Engineer: This site on a YdhG-like domain-containing protein asks a binder to cover exposed aromatic rings while accommodating a polar loop and several arginines. Our binder is a nanobody, and numbering is sequential along each chain.

The target is: MDKSKIQFKTIDDYIAPFPKNVRNILKELRLAIKETAPKVEETISYGIPTFDLNGRHLVHFAAYKNHIGFYPTQSGIQTFKNDLSSFKTSTGTIQFPLNKPIPFDLIKKIVKFRVKETESRKE

The starting binder is: EVQLVESGGGLVQPGRSLTLSCAASGSTFGNLPMGWYRQAPGKQRELVAAIIYPAPHYADSVKGRFTISRDNAKNSIYLQMNSLRPEDTALYYCARAKDDDSYKLYWGQGTQVTVSS

Predicted complex (target, then binder):
């Protein structure tokens, strides 16, 4: 095997094979996260788009056939449980249906909380 | 402390199947991210498959051929590897996230998979 051909997968690489409407949603989500948390570093972890801050995974997202999965950790879900009551959630994951508007204002609030929580942990 | 023990590796012919198992000891395996990684000689360790609750995710090179599964009652994950190719030859590691948002992983010792004629 030729070592010079090893490449990290990027968020651009992840987004590229999706249909145009899904790609646009994913690009908007990426932008919303980066605008809200400008110090994050983009990466791929667990095979999905990941945004790291201060040595921790801040949030992840992934696209599925009928929804976006947003992964703000369990603390993000618990803190915003009332705002999330109309969405399907699990321990660390929120599902946002693709056939409904993506709630970008709520997503930004959750990202802001995760930034505060993550920066406080380093303190 | 979490210990991860992989098993099920071996030498197989191309086109054959193999199932890897990873048993974990320690409390609270629940919904923490877990996965399988592999490292071929001279290459960087790479993700093969992961579960970040509840969904599995796969490297492009194994999609449609490999299946990750999780049995929380047994604190175990599995990797079903079908249609094996020589390119799948590697040391396969089980891994679990240290906590919900840590990028640090607990690693197993690895189990060797060799695919050759």
């Amino acid at each position: 095997m030729d070592k010079s051909k090893i490449q990290f997968k990027t968020i651009d690489d992840y987004i590229a094979p999706f249909p145009k409407n899904v790609r646009n949603i994913l690009k908007e989500l990426r932008l919303a996260i980066k605008e809200t948390a400008p110090k994050v570093e983009e990466t791929i972890s667990y095979g999905i788009p990941t945004f790291d801050l201060n040595g921790r995974h801040l949030v992840h997202f992934a696209a599925y056939k009928n929804h976006i999965g947003f992964y703000p950790t369990q603390s993000g879900i618990q803190t915003f449980k009332n705002d999330l009551s109309s969405f399907k959630t699990s321990t660390g994951t929120i599902q946002f249906p693709l056939n409904k508007p993506i709630p970008f204002d709520l997503i930004k609030k959750i990202v802001k909380f995760r930034v505060k929580e993550t920066e406080s942990r380093k303190e | 402390e979490v210990q991860l023990v992989e098993s099920g590796g071996g030498l197989v012919q191309p086109g054959r199947s193999l199932t890897l198992s990873c048993a974990a000891s320690g409390s609270t395996f629940g919904n923490l991210p877990m996965g399988w990684y592999r490292q071929a000689p001279g290459k960087q360790r790479e993700l093969v498959a992961a579960i970040i609750y509840p969904a599995p995710h796969y490297a492009d090179s194994v999609k449609g051929r490999f299946t990750i599964s999780r049995d929380n009652a047994k604190n175990s994950i599995y990797l079903q590897m079908n249609s094996l190719r020589p390119e799948d030859t590697a040391l396969y590691y089980c891994a679990r996230a240290k906590d919900d948002d840590s990028y640090k992983l607990y690693w197993g010792q690895g189990t060797q998979v060799t695919v050759s004629s």

Analyst: Every structure and change in binding here is computed, not measured. At the start, the binder's CDR2 loop lies against target Y46, I48, Y64 and Y71, while CDR3 reaches target R56, R114 and R121. Each step is compared with the working design, the best so far.

Engineer: Binder I52, in CDR2, nestles among target Y46, I48, H60 and Y71. Does I52F improve affinity?

Analyst: No, predicted affinity drops. Phenylalanine touches the same residues, but neighbouring binder Y53 loses its backbone hydrogen bond to target T93. The larger ring may displace the loop.

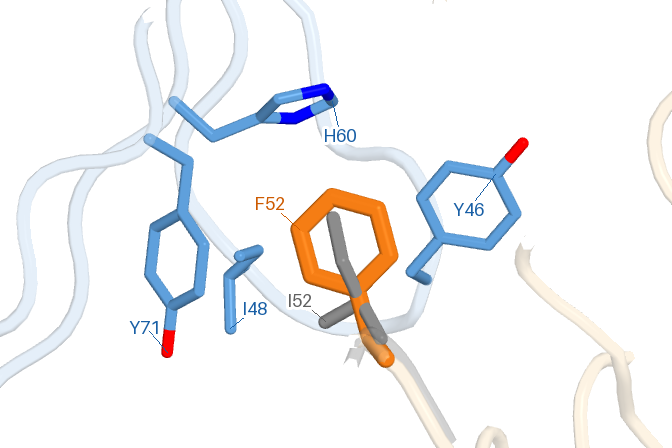
I52F, with the old side chain gray, the new one orange, and target Y46, I48, H60 and Y71 blue. The close-ups each come from a single predicted structure, whose polar contacts are dashed; the description keeps to bonds found in a majority of the models.

Engineer: Binder Y53 touches target S90 and bonds through its backbone to T93. Binder H57 contacts target I48 and hydrogen-bonds to Y64. How would Y53D+H57N change engagement?

Analyst: It strengthens predicted engagement, and both edits enter the working design. D53 hydrogen-bonds to target S90, while N57 keeps both partners. A carboxylate plausibly suits that hydroxyl-rich loop, though neither edit is isolated.

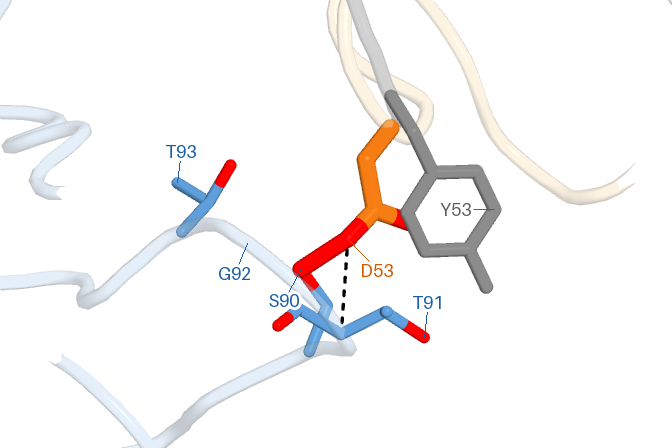
Y53D beside target S90, T91, G92 and T93.

Engineer: In CDR3, S102 makes a backbone hydrogen bond to target H57, and L105 grazes target Y46. Does S102H+L105Y outperform the working design?

Analyst: No, it is predicted to underperform. Y105 rests against target Y46, but H102 only brushes its neighbours, without that bond. The added bulk may unsettle CDR3 along the target strand.

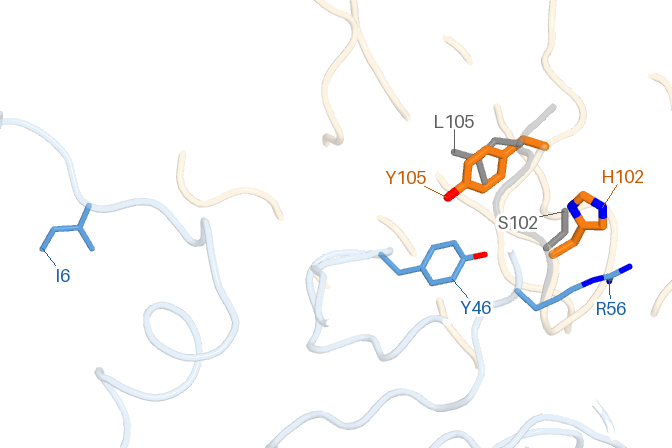
S102H+L105Y with target I6, Y46 and R56.

Engineer: Binder Y103 hydrogen-bonds to target D52 and lies across G55, R56 and H57. Does Y103I weaken the interaction?

Analyst: No, the modelled interaction tightens, and the edit is kept. Isoleucine gives up target D52 but covers the rest, and binder N57 gains a hydrogen bond to the target Y46 backbone. A compact side chain may fit more comfortably than the ring.

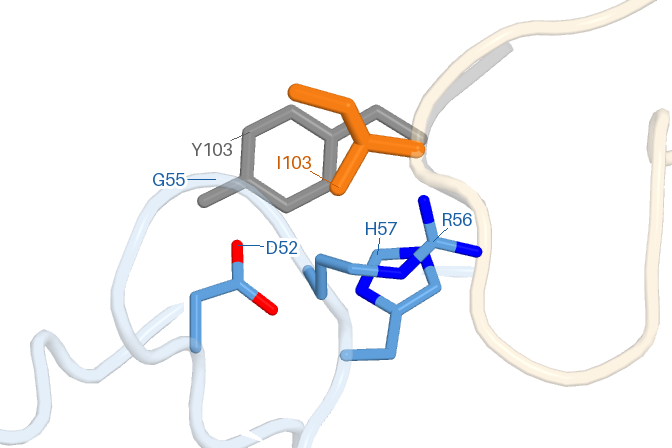
Y103I with target D52, G55, R56 and H57.

Engineer: Binder D100 touches target T73 and hydrogen-bonds to the Q74 backbone, while binder I103 covers target G55 through H57. If built, would D100A+I103V beat the working design?

Analyst: Probably not; they are predicted to be even, so neither edit stays. A100 has no lasting contact, while V103 adds a backbone hydrogen bond with target G55. Loss and gain may cancel, or both may matter little.

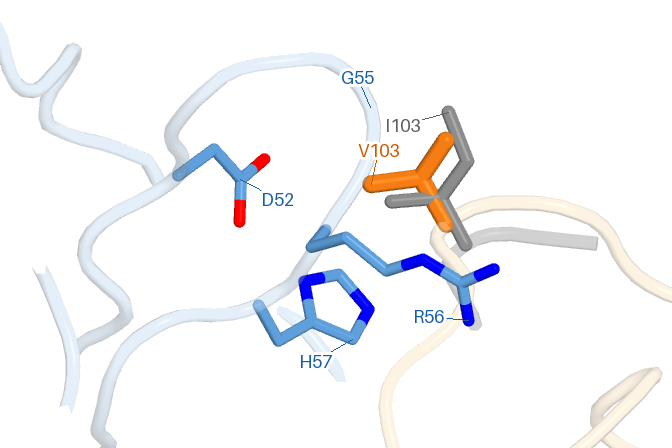
I103V with target D52, G55, R56 and H57.

Engineer: Binder I52 sits among the target's aromatics, binder A55 meets target Y64, and binder I103 lies by target R56. Does I52E+A55W+I103E improve affinity?

Analyst: No, predicted affinity drops sharply, and the binder cannot be placed reliably. Burying a charge at position 52 is a plausible cost, but no contacts are available to apportion blame.

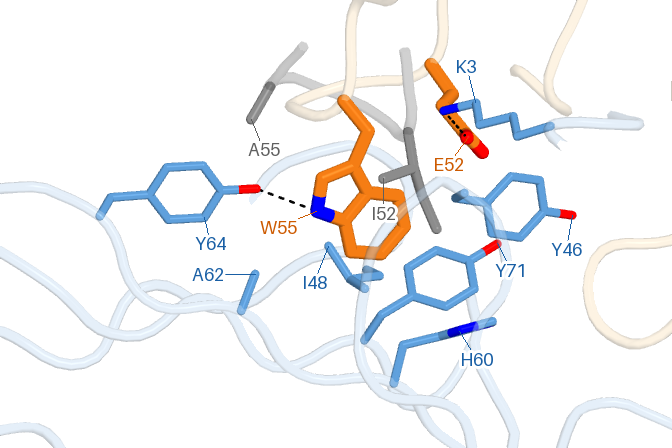
I52E+A55W with target Y46, I48, H60, Y64 and Y71.

Engineer: Binder P54 touches target T93, and binder N57 meets target I48 and hydrogen-bonds to Y46 and Y64. Binder I103 still covers target G55 through H57. How would P54D+N57F+I103P change engagement?

Analyst: It strengthens computed engagement, and this becomes the working design. D54 hydrogen-bonds to target S90 and T93, F57 lies against target I48, A62 and Y71, and P103 keeps only target G55. Matching acid to hydroxyls and ring to nonpolar surface probably helps, though the credit belongs to the set.

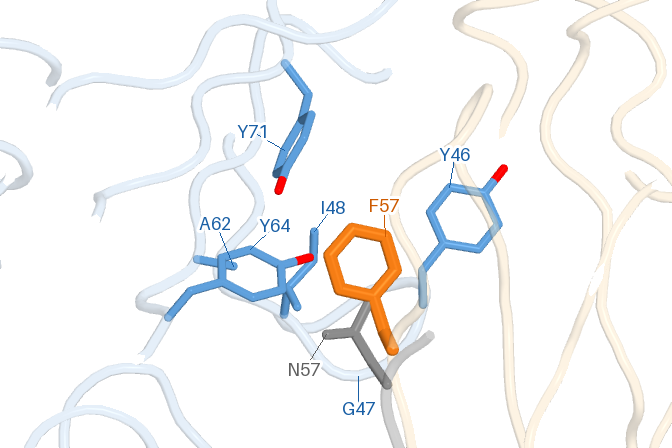
N57F with target Y46, I48, A62, Y64 and Y71.

Engineer: Binder D101 forms salt bridges with target R56, R114 and R121. Binder D100 meets target T73 and Q74, and binder P103 meets target G55. Does D100K+D101R+P103I outperform the working design?

Analyst: No, it is predicted to underperform by a wide margin, with no trustworthy bound arrangement. Positive charges facing the arginines probably repel them.

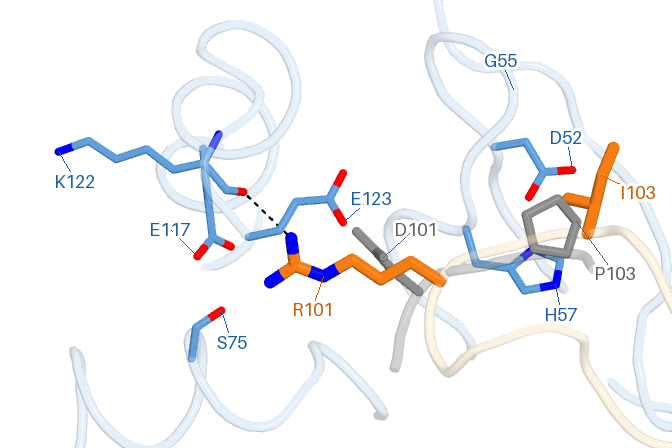
D101R+P103I with target D52, G55, H57 and E117.

Engineer: Binder D99 pairs with target R56 and R121, with binder D100 and P103 placed as before. Does D99E+D100E+P103K weaken the interaction?

Analyst: No, the predicted interaction is essentially unaffected, and the working design stands. The glutamates reproduce the aspartates' contacts, suggesting that length is negotiable when charge is kept. K103 adds a salt bridge to target D52 without evident net benefit.

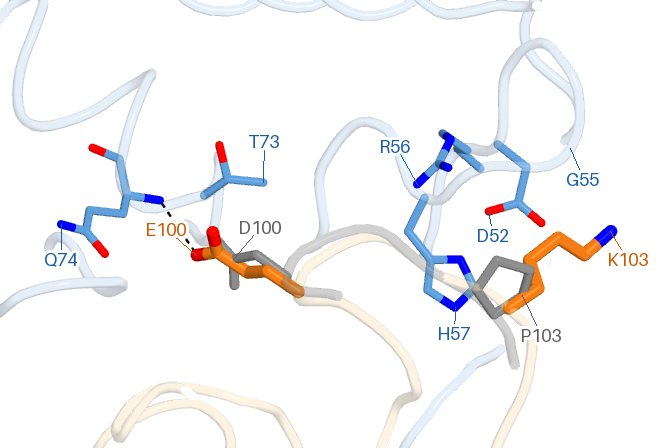
D100E+P103K with target D52, R56, T73 and Q74.

Engineer: Binder I52 now contacts target Y46, H60 and Y71, and binder D100 still bonds to the target Q74 backbone. Assuming I52L+D100F were built, would it beat the working design?

Analyst: Probably not; it is expected to fall short. L52 keeps the same partners, but F100 merely leans on target Q74, without the hydrogen bond. Binder D60 also loses its salt bridge to target K9. Either the altered branching or the new ring could disturb the fit.

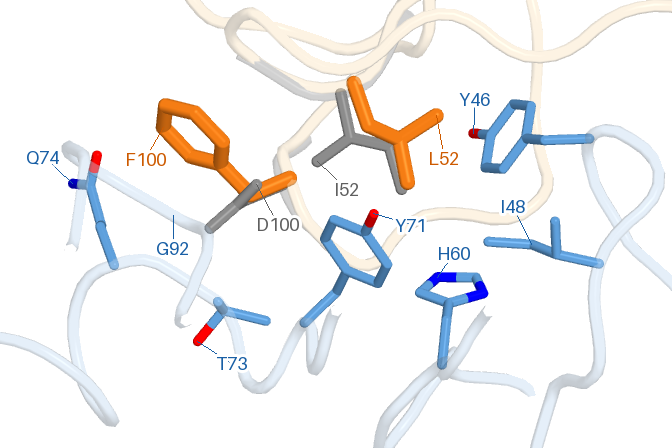
I52L+D100F with target Y46, H60, Y71, T73 and Q74.

Engineer: In CDR1, G30 and L32 only skim target Q74. Does G30H+L32T improve affinity?

Analyst: No, predicted affinity is steady, so neither is kept. H30 reaches target T91, and T32 has no stable partner. These positions seem peripheral.

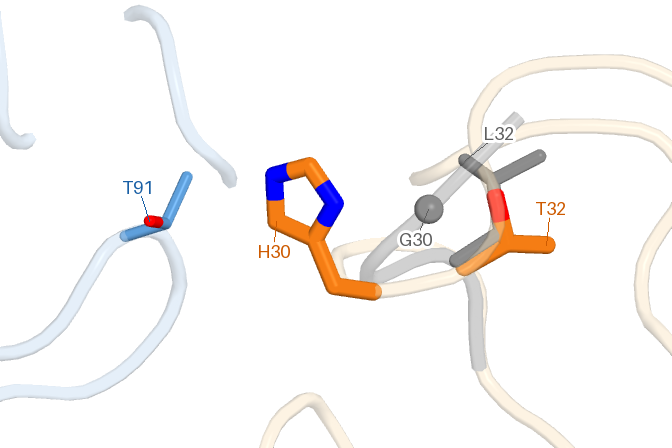
G30H+L32T with target T91.

Engineer: Binder P33 rests on target Y46, and binder D53 hydrogen-bonds to target S90 and the backbone of T91 and G92. How would P33I+D53L change engagement?

Analyst: It greatly weakens predicted engagement, and the binder shifts on the target. I33 still meets target Y46, while L53 lies against target Y71 and G92. Leucine's side chain cannot replace the aspartate's hydrogen bonds, which is a likely cost, though losing the rigid proline may contribute.

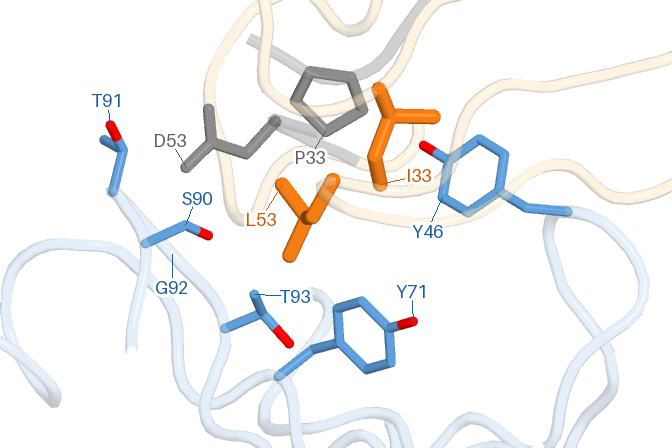
P33I+D53L with target Y46, Y71, S90, T91 and G92.

Engineer: Binder D101 bridges target R56, R114 and R121, and its backbone pairs with that of target H57. Does D101Y alone outperform the working design?

Analyst: No, it underperforms in the prediction. Tyrosine keeps the backbone pairing, touches target R56 and hydrogen-bonds to R121, but the salt bridges vanish. A neutral ring appears to be a poor substitute for negative charge in this cluster.

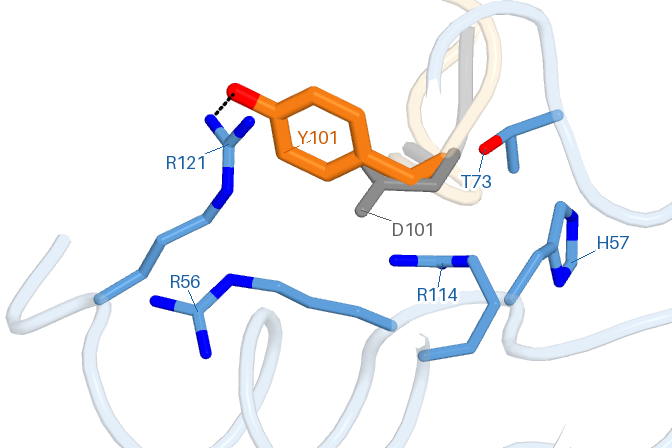
D101Y with target R56, H57, R114 and R121.

Engineer: Binder D53 bonds to the target's S90 loop, binder A55 now touches target Y71, and binder D99 pairs with target R56 and R121. Does D53Y+A55Y+D99G weaken the interaction?

Analyst: Yes, the modelled interaction weakens severely. Y55 gains hydrogen bonds to target H67 and Q95, but Y53 only lies against the surface and G99 has no lasting partner. The extra aromatic contact apparently cannot repay the loss of both acids, and it may also crowd CDR2.

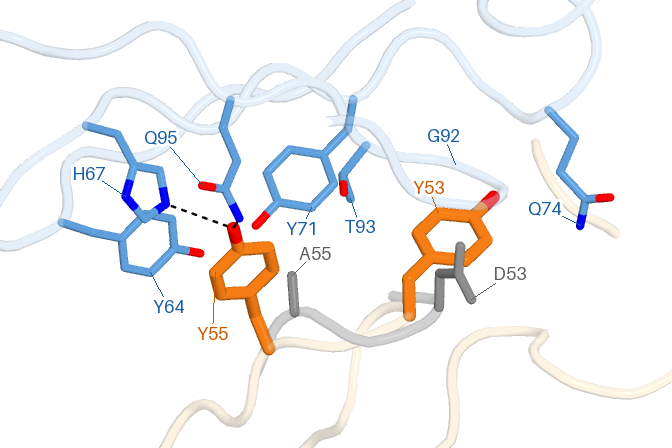
D53Y+A55Y with target Y64, H67, Y71, G92, T93 and Q95.

Engineer: Binder D101 sits among the target's arginines, and binder P103 touches target G55. If built, would D101T+P103Y beat the working design?

Analyst: Probably not; it is predicted to fall short. T101 hydrogen-bonds to target R56 but forms no salt bridges, while Y103 regains target D52. Lost charge again seems a likely cause, although tyrosine at 103 also trails isoleucine in an earlier step.

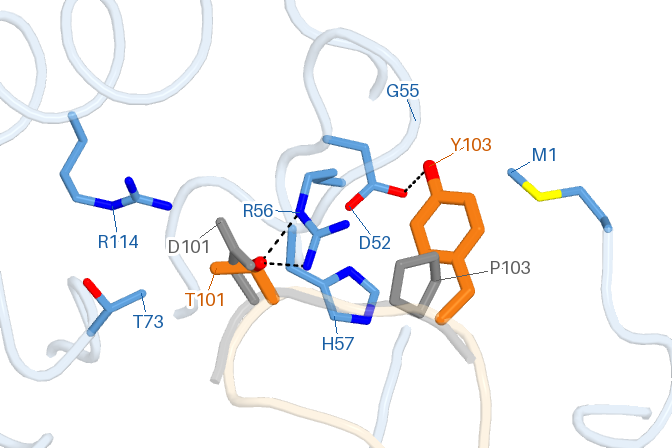
D101T+P103Y with target D52, G55, R56, H57 and R114.

Engineer: Binder D99 pairs with target R56 and R121, and binder D100 meets target T73 and Q74. Does D99N+D100T improve affinity?

Analyst: No, computed affinity drops. N99 holds no stable contact, and T100 just grazes target T73. Since the variant with alanine at 100 comes out even, the charge at 99 is the likelier loss, though this pair does not isolate it.

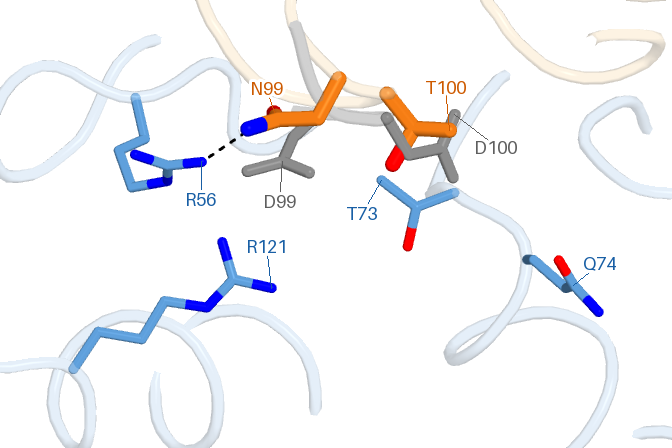
D99N+D100T with target R56, T73, Q74 and R121.

Engineer: Binder P56, in CDR2, makes a backbone hydrogen bond to target Y64. How would P56L change engagement?

Analyst: It sharply weakens predicted engagement. Leucine scarcely reaches target Y64, and the bond is gone. Binder D53 gains hydrogen bonds to target T93 while binder D54 loses its own, so proline probably serves to hold the loop in shape.

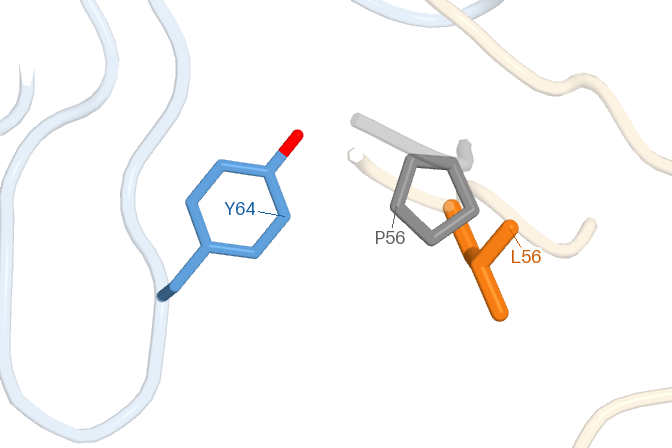
P56L with target Y64.

Engineer: Binder F57 lies against target I48, A62 and Y71. Does F57M outperform the working design?

Analyst: No, they are predicted to perform alike, and phenylalanine stays. Methionine still covers target I48 and Y71, suggesting that nonpolar bulk matters more here than aromaticity.

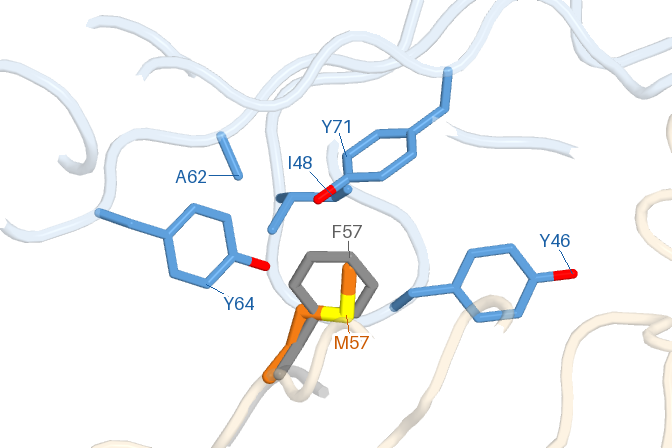
F57M with target Y46, I48, A62, Y64 and Y71.

Engineer: Which design comes out best overall?

Analyst: The one carrying Y53D+P54D+H57F+Y103P relative to the start, predicted to bind far better and with a confidently modelled interface.

Its sequence is: EVQLVESGGGLVQPGRSLTLSCAASGSTFGNLPMGWYRQAPGKQRELVAAIIDDAPFYADSVKGRFTISRDNAKNSIYLQMNSLRPEDTALYYCARAKDDDSPKLYWGQGTQVTVSS

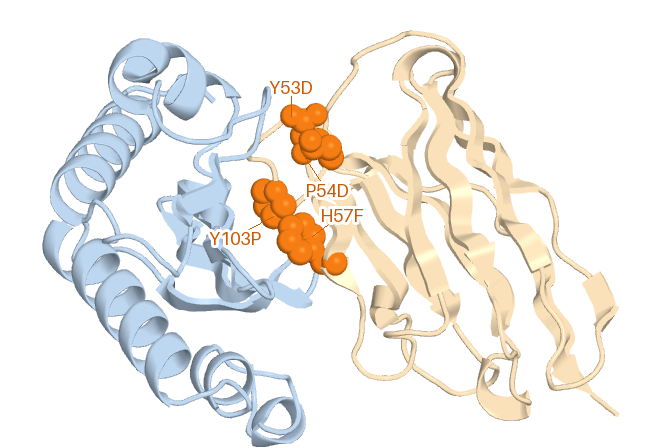
The whole final complex, with the target pale blue, the binder pale orange and the side chains that differ from the start as orange spheres.

Engineer: What does this target want from a binder?

Analyst: The predictions favor a nonpolar centre flanked by acids. Binder P33, L47 and A50 cover target Y46, isoleucine fits at 52, and phenylalanine or methionine suits 57, with proline at 56 apparently shaping the loop. Aspartates at binder 53 and 54 hydrogen-bond to the target loop from S90 to T93. In CDR3, aspartate at 101 and either acid at 99 meet the target's arginines. Binder positions 30, 32, 100 and 103 look more forgiving.

The predictions argue against neutralizing or reversing the charges facing the arginines, putting a large ring at 52, or swapping P56 for leucine. Combined edits also cast doubt on a charge at 52 and on leucine or tyrosine at 53. Extra contact from a larger side chain does not by itself mean better predicted binding.